# Designing a nanobody against a helix-turn-helix regulator

The target is a bacterial helix-turn-helix transcriptional regulator.

Target sequence: MKPMKHTEIKQQFGAAIRKLRMEQKMTQEELAGRTGLHRTYISEVERGERNVSLENIVKLANALRTHVSSVFLLIEKGE

Starting nanobody, numbered sequentially along the chain: QVQLAESGGGLVQAGGSLRLSCAASGRTSDIYIMGWFRQAPGKERDFVAGINVDLGNTYYADSVKGRFTITRDNYKNTLYLQMDSLKPEDTAVYYCKGEVNLPRTGGVKDVWGQGTLVTVSS

In silico complex, binder last:
Amino acid sequence: MKPMKHTEIKQQFGAAIRKLRMEQKMTQEELAGRTGLHRTYISEVERGERNVSLENIVKLANALRTHVSSVFLLIEKGE
Amino acid sequence: QVQLAESGGGLVQAGGSLRLSCAASGRTSDIYIMGWFRQAPGKERDFVAGINVDLGNTYYADSVKGRFTITRDNYKNTLYLQMDSLKPEDTAVYYCKGEVNLPRTGGVKDVWGQGTLVTVSS
């Protein structure tokens, strides 16, 4: 199992969120509405510009209709 | 189980208004997202508007922002779409969608209504 680097986690998480959102043909505005988060926040998360809170990780995973664990598996595998 | 039934479609002239309704029945407490989609002839089914049931947040496709309003009556379990300033390009079959939590399997199930036709004449 490859150790995760804290300096890359924001970019890796953002890329995973973007990939999962695009696979469902969901717009950033739709994801924002589903989570109750602002569209600008979603954009910043996807670009790796936010240190996302634990609660917001859960909101994002739920809105993307996936498990929190699946998001991190994607990060750990994909690089 | 959850069933959805749309109503309120019809023929309207450009610039007019319609209100669509979507009655939800069954285990409606498991619904966490509701929304409206539309499909014009020869096109894919496109997102129109959505509401997060728990938070009350509403969100819209850019093409309908400012013209359409989604609301929900929690007591009647009915979703509405108020469509104002209608244009011929709004012509489509409009579908109600419910997203239902599956607590034991940890997923989401999509439930769709049968659709209601909206025709906007110029």

All structures and effects on binding here are a prediction model's estimates, presumably sensible but never measured.

## Round 1

Problem: In the binder's CDR2 loop, what follows from changing Asn57 to Ser and Tyr59 to Trp?

Solution: Predicted binding is stronger, and this variant becomes the current lead. Asn57 only grazes the target, whereas Ser57 rests against target Gly33 and hydrogen-bonds to its backbone. Trp59 keeps tyrosine's contacts with target Glu30, Gly33 and Arg34 and adds Glu29. Glycine leaves the helix backbone exposed, which plausibly suits both a short hydroxyl and a broad ring. The pair prevails although binder Glu44 loses its salt bridge to target Lys25, and binder Phe47 leaves target Glu30.

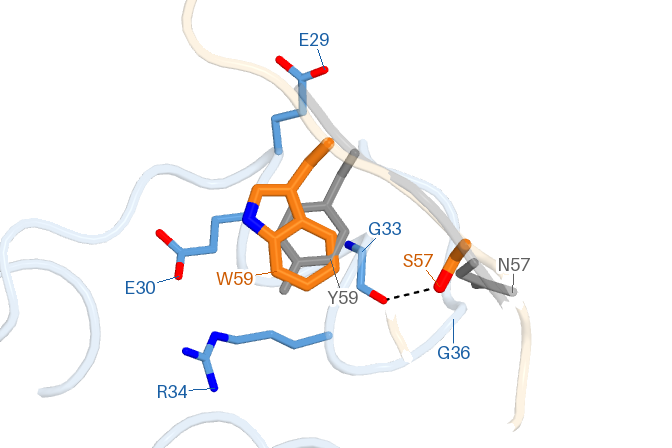
Asn57 to Ser and Tyr59 to Trp, with old side chains gray, new ones orange, and target Glu29, Glu30, Gly33 and Arg34 blue. Dashes in these pictures mark polar contacts in a single prediction; some don't hold up in repeat predictions, and the text doesn't count them.

## Round 2

Problem: How does Val108 to Tyr, in the binder's CDR3, fare?

Solution: The calculation favors it, and it is carried forward. Like valine, tyrosine lies against target Arg65, but it also hydrogen-bonds to target Asn62. Its longer reach and polar tip probably account for the gain, though binder Trp59 slips away from target Glu29.

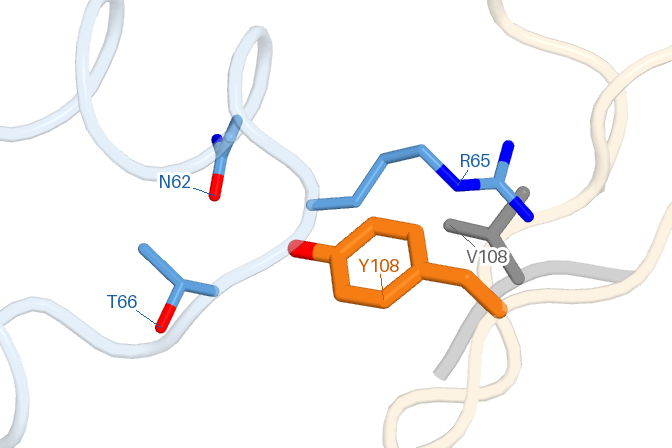
Val108 to Tyr beside target Asn62, Arg65 and Thr66.

## Round 3

Problem: The binder's CDR1 receives Tyr32 to Asn and Ile33 to Trp. What happens?

Solution: The variant is predicted to bind more tightly and becomes the current lead. Ile33 meets only target Arg34. Trp33 hydrogen-bonds to that residue's backbone and spreads across target Arg34, Asn62, Ala63 and Arg65. Binder position 32 gives up its faint contacts, so the large indole is the likelier contributor, though it is not tested alone. Binder Trp59 regains target Glu29, while binder Tyr108 loses its hydrogen bond to target Asn62.

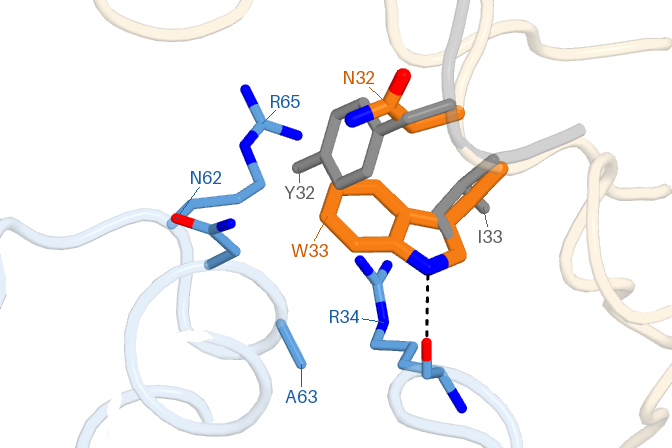
Tyr32 to Asn and Ile33 to Trp near target Arg34, Asn62, Ala63 and Arg65.

## Round 4

Problem: What do Glu99 to Tyr and Tyr108 to Met do in the binder's CDR3?

Solution: They are expected to reduce affinity sharply, and both are dropped. In the current lead, Glu99 forms salt bridges with target Arg34 and Arg65, and Tyr108 leans on that same Arg65. The variant cannot be placed reliably on the target. Losing the acid that pairs with these arginines is a likely cause, but methionine may contribute.

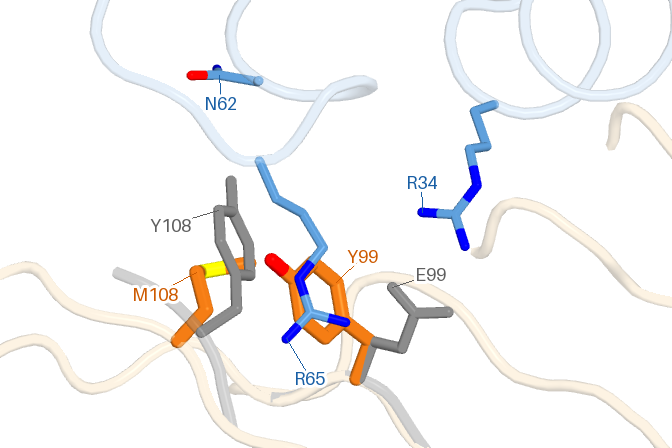
Glu99 to Tyr and Tyr108 to Met, overlaid on the earlier pose, with target Arg34, Asn62 and Arg65.

## Round 5

Problem: What is the effect of binder Trp33 to Glu, in CDR1?

Solution: Predicted binding is far weaker, so Trp33 stays. An acid might seem a match for target Arg34 and Arg65, yet no dependable complex emerges. This spot apparently needs the ring's broad surface more than another negative charge.

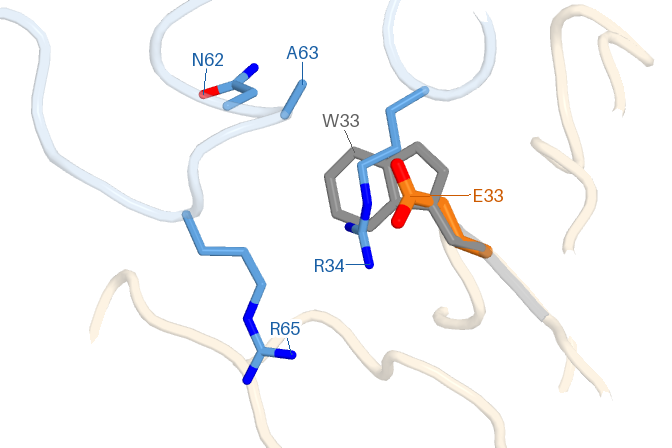
Trp33 to Glu, overlaid on the earlier pose, with target Arg34, Asn62, Ala63 and Arg65.

## Round 6

Problem: How does the binder respond to Asn52 to Tyr in CDR2 with Lys109 to Tyr in CDR3?

Solution: The pair is strongly disfavored by the calculation and discarded. In the current lead, Asn52 hydrogen-bonds to the backbone of target Arg34, while Lys109 merely brushes target Arg65. A bulky ring may not fit where the small amide does, but the variant's placement is uncertain and either substitution could be responsible.

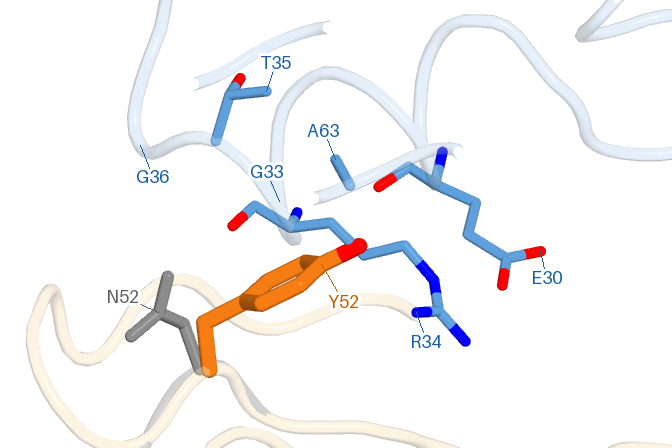
Asn52 to Tyr, overlaid on the earlier pose, near target Gly33, Arg34 and Thr35.

## Round 7

Problem: Does Thr105 to Ile, in the binder's CDR3, alter the prediction?

Solution: Predicted binding is essentially unchanged, and Thr105 remains. Neither side chain makes lasting contact with the target, so the added hydrophobic surface presumably has nothing to cover.

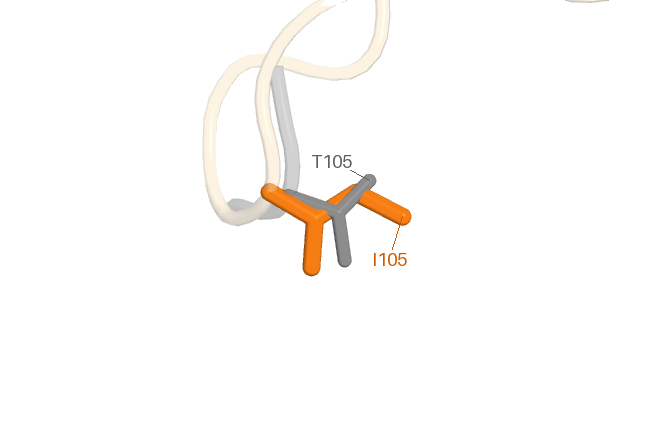
Thr105 to Ile, with no target residue near enough to draw.

## Round 8

Problem: What if the binder reverts Trp33 to Ile in CDR1 and Tyr108 to Val in CDR3?

Solution: The result is inferior by the score, so both aromatics stay. Val108 still touches target Arg65. Ile33 keeps its contact with target Arg34, but lacks the backbone hydrogen bond and the reach to target Asn62, Ala63 and Arg65. That shrunken footprint points to position 33, without isolating it.

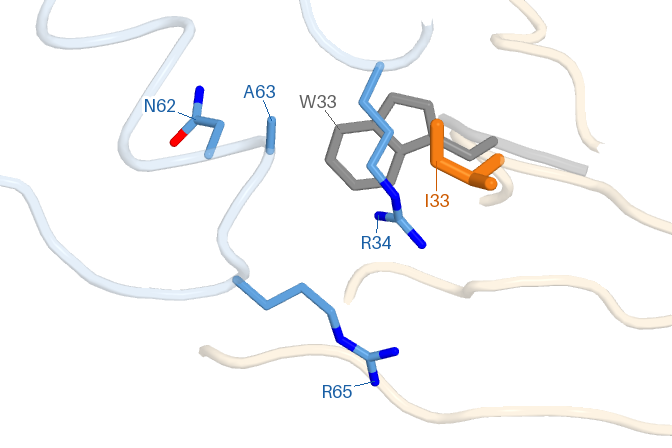
Trp33 to Ile beside target Arg34, Asn62, Ala63 and Arg65.

## Round 9

Problem: And if binder Trp59 to Tyr, in CDR2, accompanies Tyr108 to Val?

Solution: This variant is predicted to bind much more weakly and is set aside. Smaller side chains may give less cover to target Glu29, Glu30, Gly33 and Arg34 on one side and target Arg65 on the other. Still, the starting design docks with both Tyr59 and Val108, so the contacts do not explain why this one finds no convincing fit.

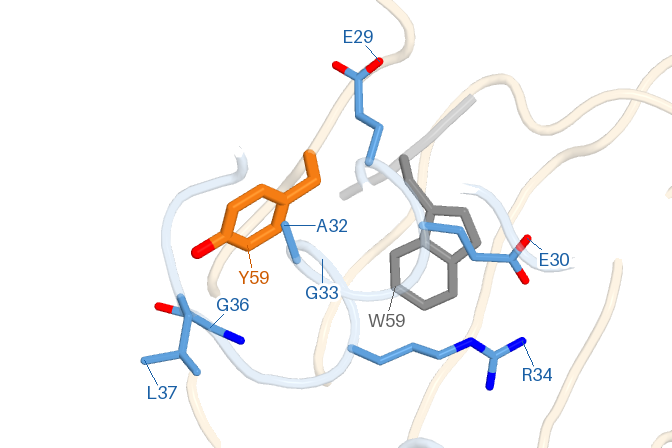
Trp59 to Tyr near target Glu29, Glu30, Gly33 and Arg34.

## Round 10

Problem: What comes of binder Ser57 to Asp in CDR2 plus Glu99 to Ala in CDR3?

Solution: Expected affinity falls steeply, and neither is kept. Alanine cannot replace the salt bridges to target Arg34 and Arg65, and aspartate lacks the hydroxyl that serine offers near target Gly33. With no trustworthy structure for the variant, both explanations remain open.

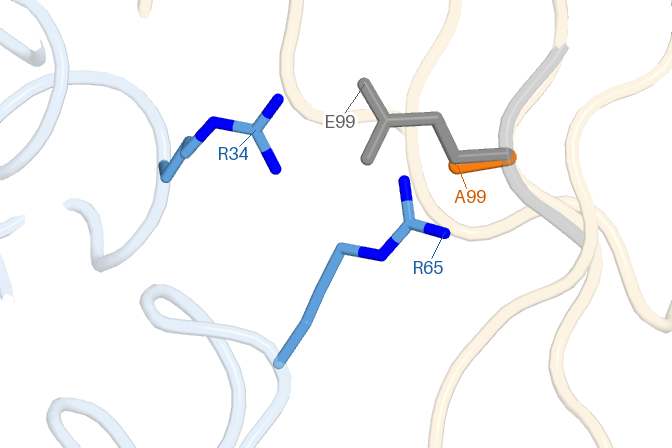
Glu99 to Ala, overlaid on the earlier pose, with target Arg34 and Arg65.

## Round 11

Problem: How do binder Ser57 to Ala in CDR2 and Lys109 to Tyr in CDR3 compare with the current lead?

Solution: They are far inferior by the score and are rejected. The binding geometry becomes doubtful, perhaps because alanine removes serine's hydrogen bond to target Gly33. However, Tyr109 also appears in round 6, so it could be harmful in its own right.

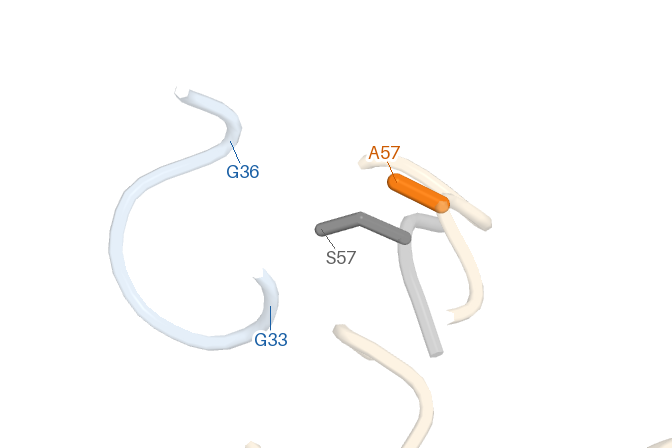
Ser57 to Ala beside target Gly33 and Gly36.

## Round 12

Problem: The binder takes Asn52 to Gln in CDR2 and Tyr108 to Met in CDR3. What is expected?

Solution: Predicted binding is much weaker, leaving the current lead in place. The model settles on no clear arrangement. Glutamine keeps the amide, but its extra carbon may misalign the hydrogen bond to the backbone of target Arg34. Met108, shared with round 4, removes a ring from target Arg65 and is also suspect.

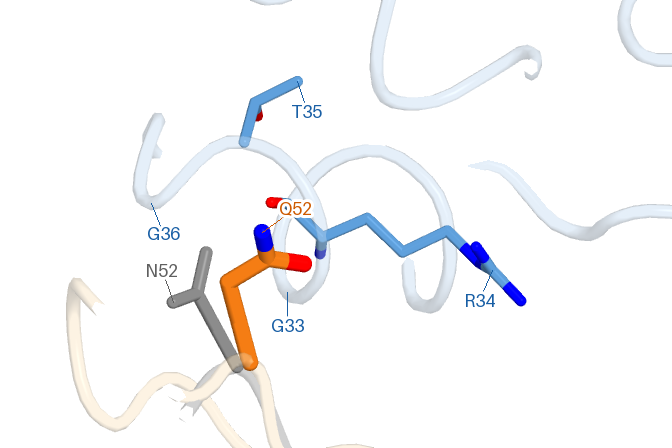
Asn52 to Gln, overlaid on the earlier pose, near target Gly33, Arg34 and Thr35.

## Round 13

Problem: What results from Glu99 to Arg and Lys109 to Phe in the binder's CDR3?

Solution: The calculation heavily disfavors them, and they are dropped. Arg99 would trade salt bridges for repulsion from target Arg34 and Arg65, where binder Lys97 already places a positive charge. This is an inference, since the variant docks unreliably and Phe109 is not tested separately.

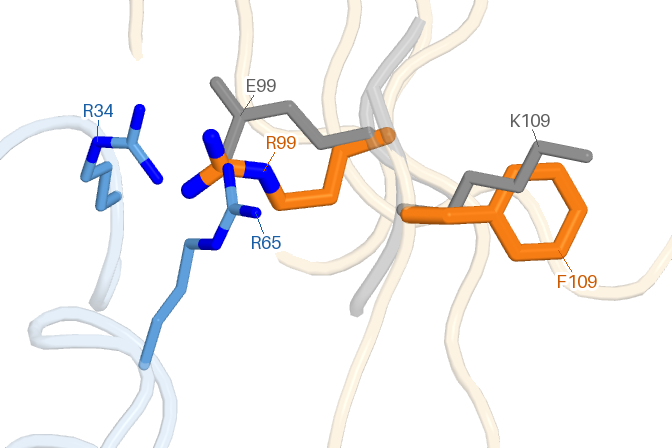
Glu99 to Arg and Lys109 to Phe, overlaid on the earlier pose, with target Arg34 and Arg65.

## Round 14

Problem: How does binder Trp33 to Asp, in CDR1, perform?

Solution: It is expected to reduce affinity greatly and is not adopted. As with glutamate, no credible complex forms in the model. A short acid probably cannot span target Arg34, Asn62, Ala63 and Arg65, and burying its charge would be costly.

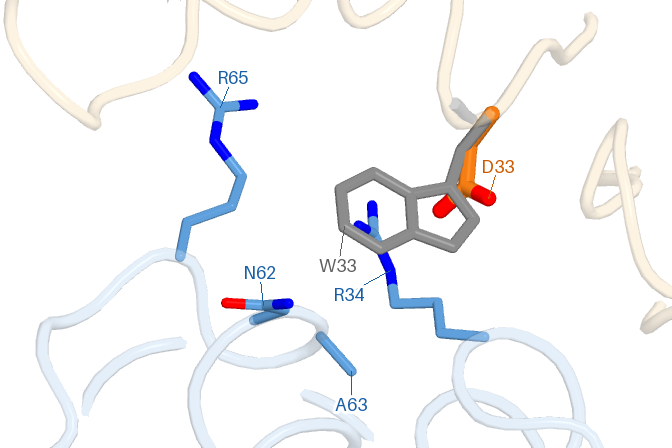
Trp33 to Asp, overlaid on the earlier pose, with target Arg34, Asn62, Ala63 and Arg65.

## Round 15

Problem: What about binder Trp59 to Ser in CDR2 with Asp110 to Glu in CDR3?

Solution: The variant is predicted to bind far more weakly and is discarded. Its position on the target is unresolved. Serine is probably too small to replace the ring lying along target Glu29, Glu30, Gly33 and Arg34. Glutamate preserves the charge of Asp110, but its length could disturb the salt bridge to target Arg65.

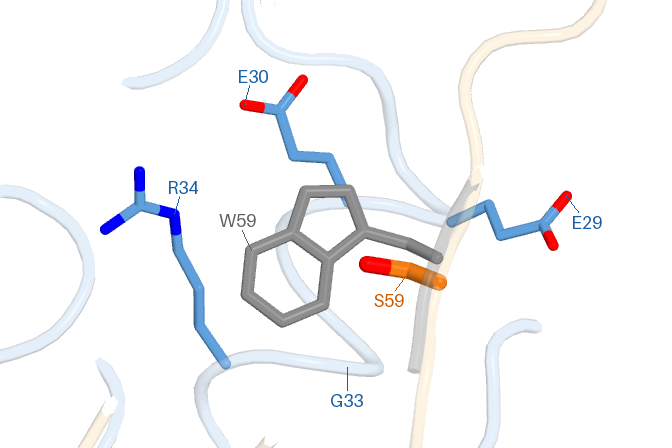
Trp59 to Ser near target Glu29, Glu30, Gly33 and Arg34.

## Round 16

Problem: Where does binder Trp33 to Thr, in CDR1, leave the design?

Solution: It is far inferior by the score, and tryptophan is retained. Thr33 only skims target Arg34, losing the backbone hydrogen bond and the wider packing. Because threonine is neutral, charge alone is unlikely to explain the losses at this position. Size and hydrophobic surface seem to matter.

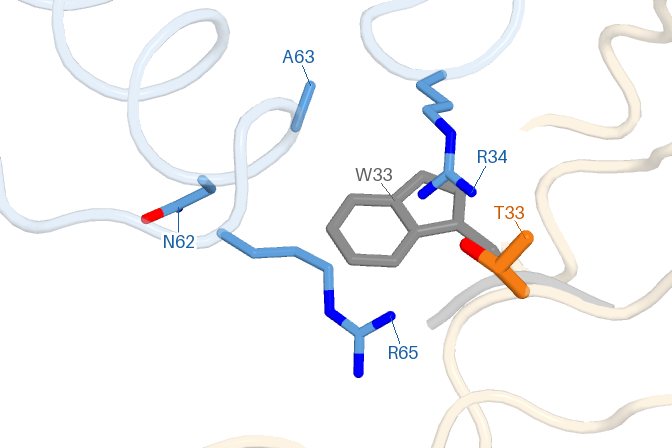
Trp33 to Thr beside target Arg34, Asn62, Ala63 and Arg65.

## Round 17

Problem: What do binder Leu55 to Ile in CDR2 and Lys109 to Ile in CDR3 bring?

Solution: Predicted affinity stays about level, so the current lead stands. Leu55 lightly touches target Thr35 and Gly36, while Ile55 sits more firmly on Gly36, with no evident net benefit. Binder position 109 stays at the fringe of target Arg65, and its lysine appears dispensable.

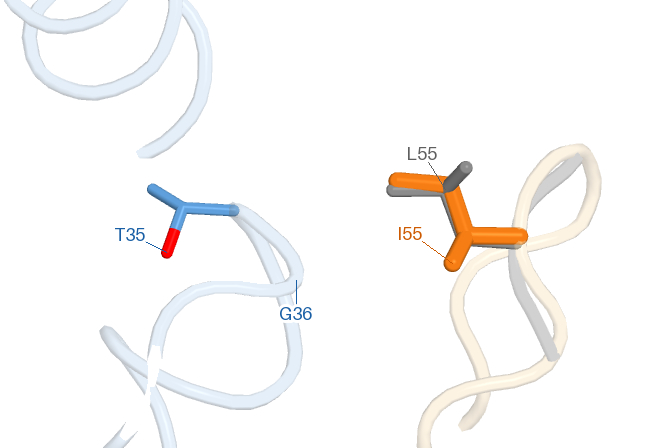
Leu55 to Ile near target Thr35 and Gly36.

## Round 18

Problem: How do Tyr108 to Phe and Asp110 to Lys fare in the binder's CDR3?

Solution: Predicted binding is far weaker, and neither is carried forward. Phenylalanine keeps a ring to offer target Arg65, whereas lysine turns that arginine's salt-bridge partner into a like charge. The reversal is the likelier cause, although the substitutions come together and the modelled complex is too uncertain to inspect.

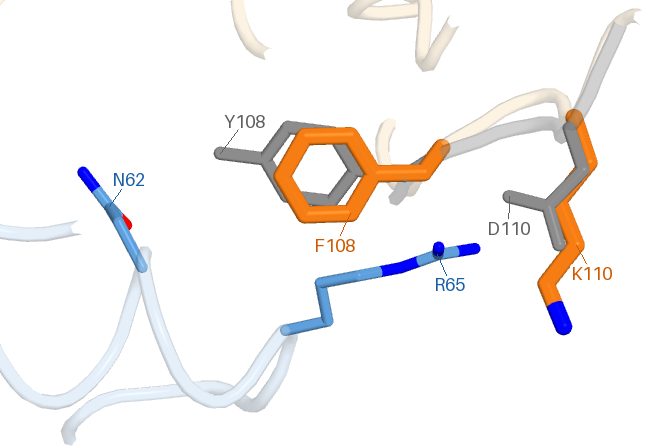
Tyr108 to Phe and Asp110 to Lys, overlaid on the earlier pose, with target Asn62 and Arg65.

## What this target wants

The best design comes from round 3 and combines Tyr32 to Asn, Ile33 to Trp, Asn57 to Ser, Tyr59 to Trp and Val108 to Tyr. It is predicted to bind far more tightly than the start, with moderate confidence in its interface.

Final sequence: QVQLAESGGGLVQAGGSLRLSCAASGRTSDINWMGWFRQAPGKERDFVAGINVDLGSTWYADSVKGRFTITRDNYKNTLYLQMDSLKPEDTAVYYCKGEVNLPRTGGYKDVWGQGTLVTVSS

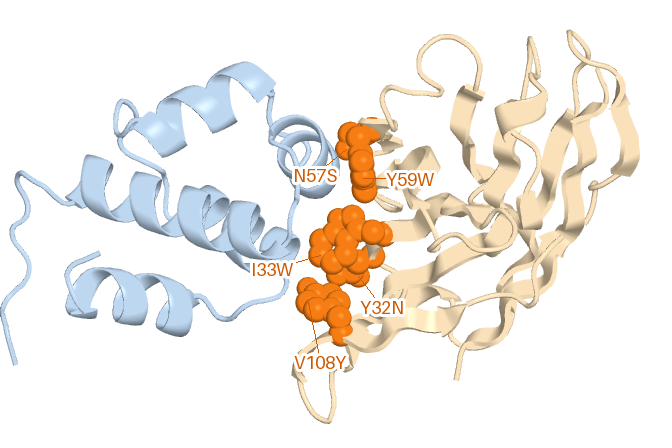
The final complex, with the target pale blue, the binder pale orange and side chains that differ from the start as orange spheres.

The predictions favor large aromatics on the binder: Trp33 across target Arg34, Asn62, Ala63 and Arg65, Trp59 along the helix bearing target Gly33, and Tyr108 against target Arg65. Positions 33 and 108 have direct support from single substitutions.

They also favor binder acids facing the target's arginines, with Glu99 pairing with Arg34 and Arg65, and Asp110 with Arg65. Small polar binder residues, Asn52 and Ser57, suit the exposed target backbone. These preferences rest on paired substitutions and are less certain. In the binder's framework, Lys65 adds an untested salt bridge to target Glu29.

The calculations argue against acidic or small polar residues at binder position 33. More tentatively, they discourage shrinking Trp59, enlarging Asn52, replacing Ser57, removing or reversing the charges facing the arginines, and placing methionine at 108 or an aromatic at 109.